# Nanobody substitutions at the SKIP4 interface

The target was the F-box/kelch-repeat protein SKIP4 from Arabidopsis thaliana.

Target sequence: MACIVEDPQRAGQSNETQIALISGVPDDISKSCLARVPREYHMAMKCVSRRWRDFVCSDEMCDYRNEFNLAESWIYALCRDISGGVFLHMLNPFSSRRSWKRINDYPYIPMREGMGFAVLGKRLFVLGGCGWLEDATDEIYCYDAAMNTWFDVVPPLSTKRCYFACETLDGKIIAIGGLGLNPNAKRTWDIYDPLTRTCKSCSDVNIVPEMEDSFVMDGRIYIRGGVGGSSTAVYSASSGIWERMDDDMASGWRGPAVVVAGDLYVLDQTFGAKLTMWCKDTRMWIHIGKLSQLVMKQPCRLVSIGNSIFVIGKDCSTVVIDVENVRKNKMNGVMVCSSIPKTWDDDIDVISCKSVAI

Starting nanobody, numbered sequentially: QVQLQESGGGLVQPGGSLRLSCAASGFTFSNHEMSWVRQAPGEGREWVSAISGSGGSTYYADSVKGRFTIARDNVKNTLYLLMDSLKSDDTAVYYCARVTVKDGMSYMFDIWGQGTQVTVSS

Backbone model:
Amino acid sequence: MACIVEDPQRAGQSNETQIALISGVPDDISKSCLARVPREYHMAMKCVSRRWRDFVCSDEMCDYRNEFNLAESWIYALCRDISGGVFLHMLNPFSSRRSWKRINDYPYIPMREGMGFAVLGKRLFVLGGCGWLEDATDEIYCYDAAMNTWFDVVPPLSTKRCYFACETLDGKIIAIGGLGLNPNAKRTWDIYDPLTRTCKSCSDVNIVPEMEDSFVMDGRIYIRGGVGGSSTAVYSASSGIWERMDDDMASGWRGPAVVVAGDLYVLDQTFGAKLTMWCKDTRMWIHIGKLSQLVMKQPCRLVSIGNSIFVIGKDCSTVVIDVENVRKNKMNGVMVCSSIPKTWDDDIDVISCKSVAI
Amino acid sequence: QVQLQESGGGLVQPGGSLRLSCAASGFTFSNHEMSWVRQAPGEGREWVSAISGSGGSTYYADSVKGRFTIARDNVKNTLYLLMDSLKSDDTAVYYCARVTVKDGMSYMFDIWGQGTQVTVSS
């Protein structure tokens, strides 16, 4: 449905073929109003007219919402079912009815393991991986969270990879290490810019071939890899140099990690699910609290929004931990938890999770 | 009602040439950027080339640059792909597609043809 400009002369002044966003309202005012609508209603807004759909999906709307602190973070989980099918689940954590929804687009991602999962702006990227009895791929799939659909074609990686570290830093996706069909003795990483077709490949003998986990903190990518996750390394984006990770920090990294407001949290699952925080000043891990193993089934993934940590386990069963009091008041062992029900789909493993702010 | 129909595929020896055509109907052809996309058996889709609505701007994947030429005839509502110096790696089904979103080098298409097979074999 298209809106008509409030009168013919004003339509001619704004654009020869352009229909007003809201009849009788200047487009600048209309855009300001539309950009303030909560994200949960954006799907309905796209059905009003072509102009509304174009604006809701545009970089202009995203930029406006970021400028005025209106952006809302939703969580996306890359999942695998028992048959090996790969798909996404989505969660609006601020909805009055918090439930995981399967993205209903046809899942065209082939059955693969060891894929990277990264976010850049309003886009989610699924990178590389390998199929059963197949070697690694350089293919990339891109989901646009504002348009709620997949791109049909995305430029590939320069290097075929699976079981690699994958993080977004400084507007680029960095794919580190992993395994491939044509393994040279060299250990490599790629800096992938999906906008420019630029993919630079670098090497360093200290990069191990299989990566287990990673996180980004203070302009650095921290990785844990090698056999059984026994080695660690740090990539500094500003210098392009690999550094050694603090030994005390590394010793406590015994589970999935997330960064909240510059502080590193790890869910240590060695003896139950214990949430710990790295204290930079004392160079010590602080015990925050313990989660019931009966509530959380492994494997678990972590993602943060504000001062909340989302612990996402099997079937997308989720515990939400509010760490504001820990950060604000240094309260020992006290954390506020809530839960979000598992999805209706049975036997779903969460491969990775990320948040997208729109 | 909106349709894209490819033709011109076939079997050719390495080093040979082919010309693909794509007849468009049901929409204002000259208003839309158009693209060729190919898919080899068991592989993902690979973007090949794109051309602006007017024909003034052309774009090519590195794998085909210098060997393939995209063109359009806005009077006949036809998209073309002239393929020279064909290699075995060019074997694929070639699709004509209408661009709806372009973001850097990532594309969304709303209309696809049925495809035409190109086979390059020694």

All structures and binding outcomes described here were computed, not measured.

## 1. S106→D

In the S106→D variant, altered in CDR3, the binder's predicted hold on the target was far weaker. Serine had rested against target F151, whereas the aspartate variant could not be placed reliably. A charge beside this aromatic ring was probably costly to bury. The starting sequence remained the working design.

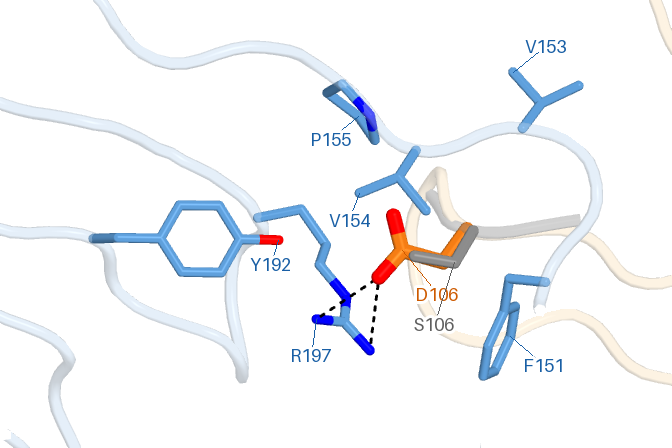
S106→D, with the old side chain in gray, the new one in orange, and target residues including F151, V153 and V154 in blue. Each close-up shows one of several predicted models, with close polar atoms joined by dashes; some don't hold up in repeat predictions, and the text doesn't count them.

## 2. S106→Q

After S106→Q, the modelled binder held the target more loosely than the working design did. Glutamine reached target C142 and V154 as well as F151, but the pose shifted and binder R45 lost its salt bridge to target D152. The polar amide may have suited this nonpolar patch poorly, and serine was retained.

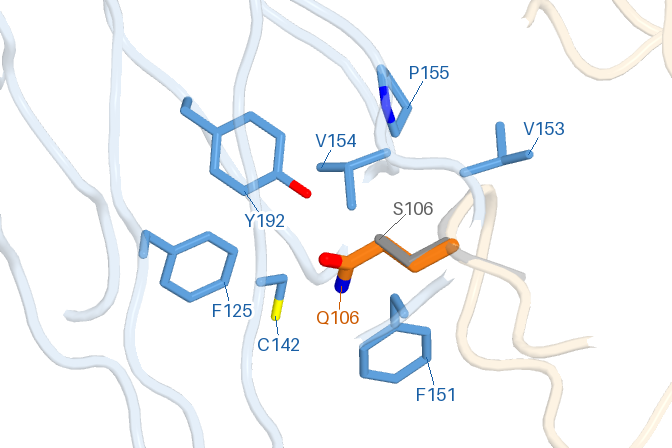
S106→Q with target C142, F151 and V154.

## 3. G104→V

Given G104→V in CDR3, the variant was expected to fall far short of the working design in binding. Glycine had only grazed target L195, and with valine no dependable pose emerged. The loop may need a backbone conformation that a branched residue cannot easily adopt. Glycine stayed.

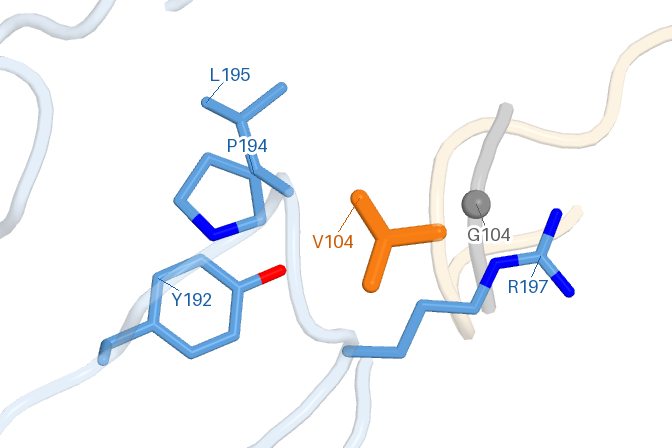
G104→V with target P194, L195 and R197.

## 4. S106→M

The S106→M variant was predicted to bind more strongly than the working design. Where serine had met only target F151, methionine, in a shifted pose, also engaged R123, F125, C142, V154 and P194. Its flexible, nonpolar side chain probably suited this largely hydrophobic patch as aspartate and glutamine had not. The substitution was carried forward.

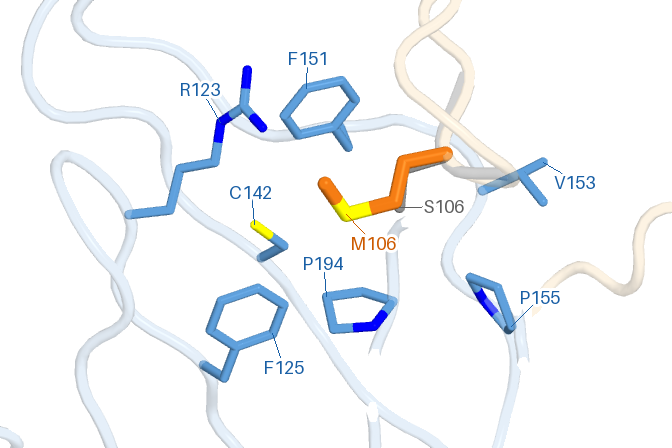
S106→M with target F125, C142, F151 and P194.

## 5. D110→E

With D110→E in CDR3, the computed hold on the target was much weaker. Aspartate had made no consistent target contact, and the glutamate variant had no reliable pose, so contacts did not explain the loss. An effect on loop shape was possible. Aspartate was kept.

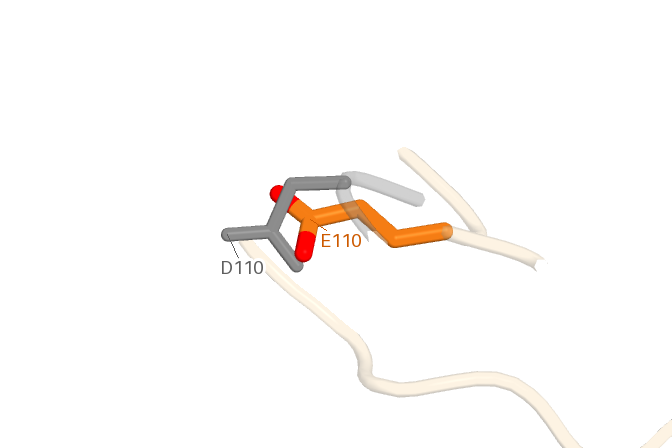
D110→E, with the old binder laid onto the new pose and no target residue near enough to draw.

## 6. N31→S

After N31→S in CDR1, the binder was predicted to hold on about as tightly as the working design. Asparagine had lacked a stable partner, and serine merely brushed target D7, P8 and Q9. Exchanging small polar residues at this peripheral site appeared to matter little, and the substitution was not adopted.

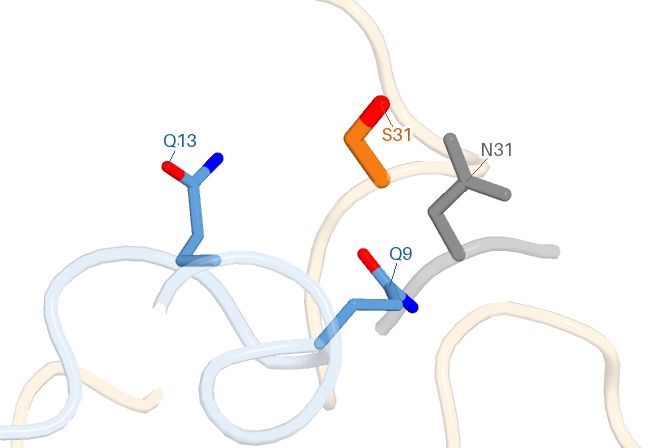
N31→S with target Q9 and Q13.

## 7. M108→I

Given M108→I in CDR3, binding was expected to fall slightly short of the working design's. Methionine had lain against target M147, T149 and F151, whereas isoleucine met V319 and C337 in a different pose. Branching near the backbone may have fitted the original site less well. Methionine remained.

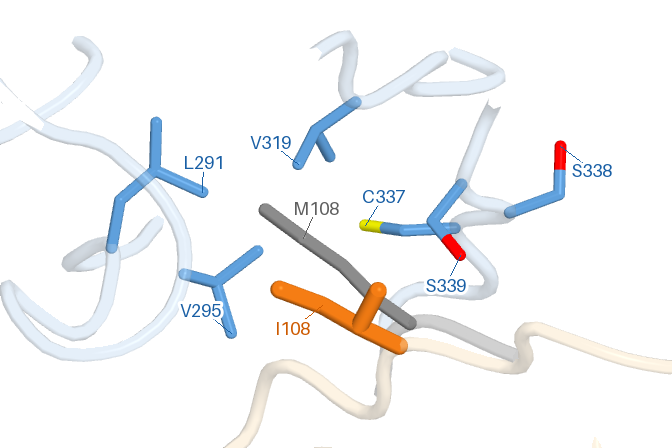
M108→I with target V319 and C337, the old binder laid onto the new pose.

## 8. H32→I

The H32→I variant, altered in CDR1, was computed to bind about as strongly as the working design. Histidine had skimmed target P8, while isoleucine sat against D7 and P8, and binder T28 and N31 also reached P8. These added contacts near the target's N-terminus brought no evident benefit, and histidine was retained.

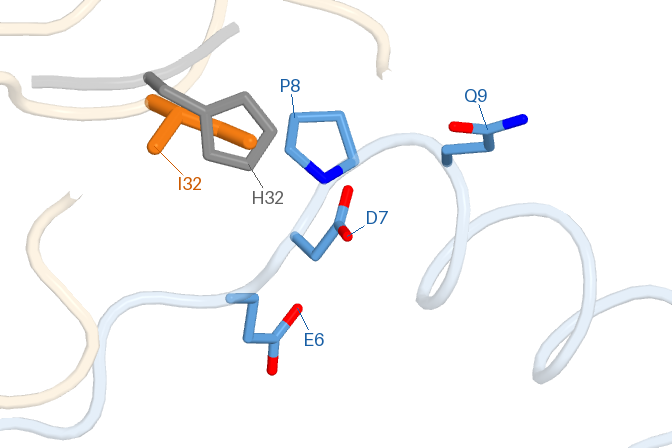
H32→I with target E6, D7, P8 and Q9.

## 9. V101→H

In the V101→H variant, changed in CDR3, the predicted hold on the target was far stronger. Both side chains contacted target M147 and F151, so new partners did not account for the gain. The flat imidazole ring may have fitted against the sulfur and the aromatic ring better than valine did. H101 joined M106 in the working design.

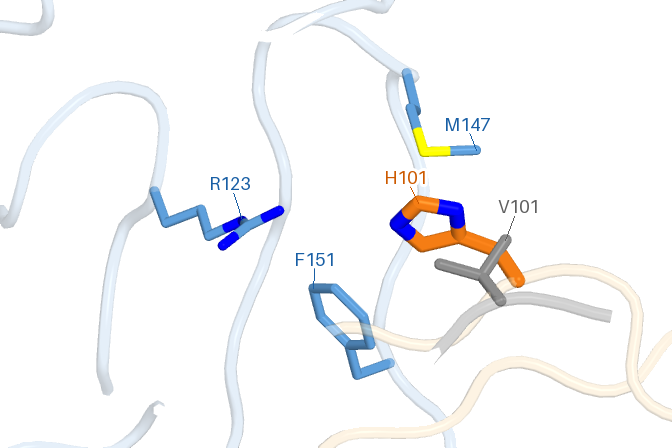
V101→H with target R123, M147 and F151.

## 10. D103→L + M105→L

After D103→L + M105→L in CDR3, the modelled binder held on about as tightly as the working design. Binder D103 had formed a salt bridge with target R123 but lay near the like-charged target D59. Leucine removed both interactions, kept contact with target R123 and L195, and added F151. Binder L105 retained methionine's contact with target P155 and added R197. Gains and losses may have cancelled, and neither substitution was kept.

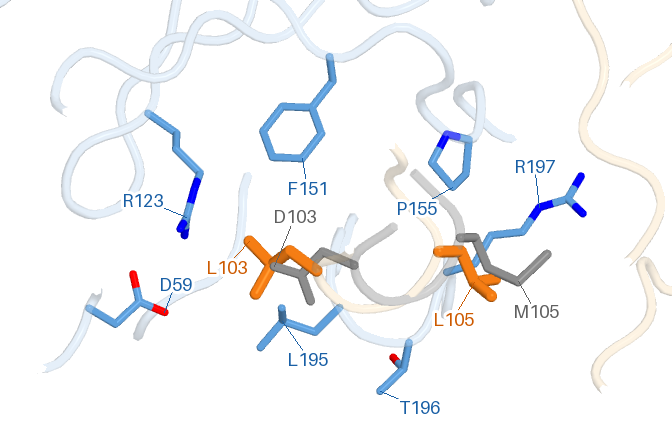
D103→L + M105→L with target D59, R123, F151, P155 and R197.

## 11. D103→Y + M105→H

Given D103→Y + M105→H, the variant was expected to roughly equal the working design in binding. Tyrosine replaced aspartate's charge interactions with packing against target R123, F151 and L195. Histidine gave up target P155 but hydrogen-bonded to R197. An aromatic residue at binder position 103 was apparently insufficient in this pairing, and the working design stood.

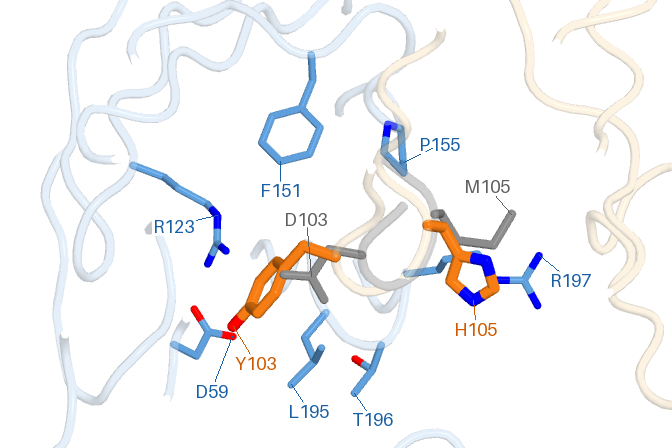
D103→Y + M105→H with target R123, F151, L195 and R197.

## 12. D103→F + M105→Y

The D103→F + M105→Y variant was predicted to bind slightly more strongly than the working design. Phenylalanine gave up the salt bridge and met target R123, F151 and L195, as leucine and tyrosine had. Binder Y105 kept target P155, added T196 and R197, and formed a backbone-to-backbone hydrogen bond with P194. Broader coverage of this target loop may have helped, although neither substitution was tested alone. Both were carried forward.

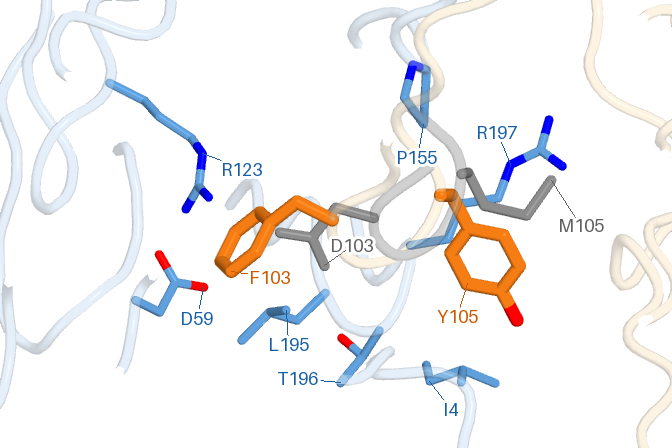
D103→F + M105→Y with target R123, P155, L195, T196 and R197.

## 13. Y107→L

With Y107→L in CDR3, the computed hold on the target was weaker. Both residues made backbone hydrogen bonds to target D152 and V153, leaving the decline unexplained by their contacts. The tyrosine ring may have supported the binder's own loop, and it was retained.

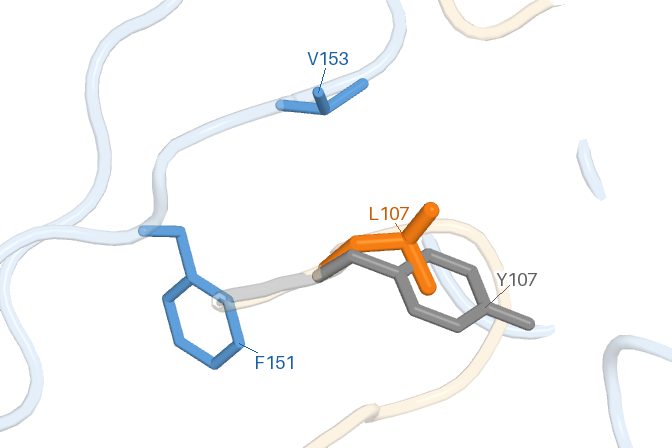
Y107→L with target F151 and V153.

## 14. V99→L

After V99→L in CDR3, the binder was expected to hold on about as tightly as the working design. Valine had no lasting target contact, whereas the longer leucine reached target A11. Binder F109 meanwhile stopped packing against target D152, possibly offsetting any gain. The substitution was not adopted.

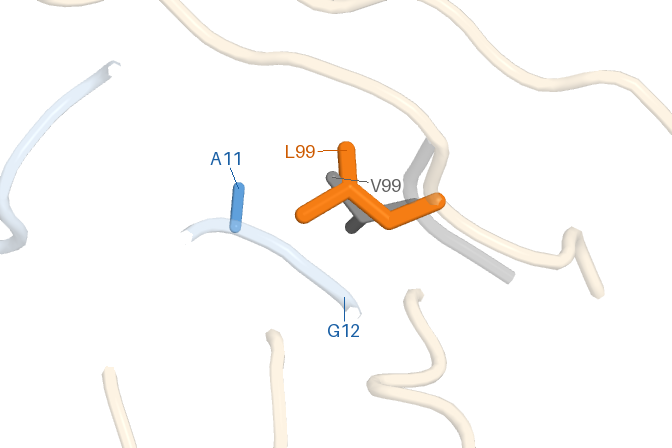
V99→L with target A11 and G12.

## Overall result

The best design was variant 12, carrying V101→H + D103→F + M105→Y + S106→M. It was predicted to bind far better than the starting nanobody, with a confidently modelled interface.

Final sequence: QVQLQESGGGLVQPGGSLRLSCAASGFTFSNHEMSWVRQAPGEGREWVSAISGSGGSTYYADSVKGRFTIARDNVKNTLYLLMDSLKSDDTAVYYCARVTHKFGYMYMFDIWGQGTQVTVSS

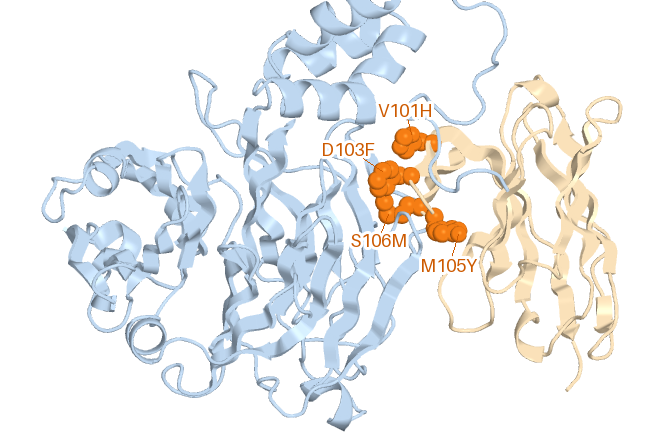
The final complex, with the target in pale blue, the binder in pale orange and side chains that differ from the start as orange spheres.

## What the predictions favored

The predictions favored a largely nonpolar and aromatic CDR3 gathered around target F151. The clearest preferences were histidine over valine at binder position 101, beside target M147, and methionine at 106, reaching target F125, C142 and V154. Binder F103 and Y105 together added a small advantage along target P194 to R197, and unbranched M108 was slightly preferred to isoleucine. Binder Y107 and F109 supplied backbone hydrogen bonds to the target's D152–V153 segment, which was also contacted by framework V37, W47 and W112.

Extra contacts with the target's N-terminal segment offered no clear predicted gain. The models argued against aspartate or glutamine at binder position 106, valine in place of G104, leucine in place of Y107, and even the conservative replacement of D110 by glutamate.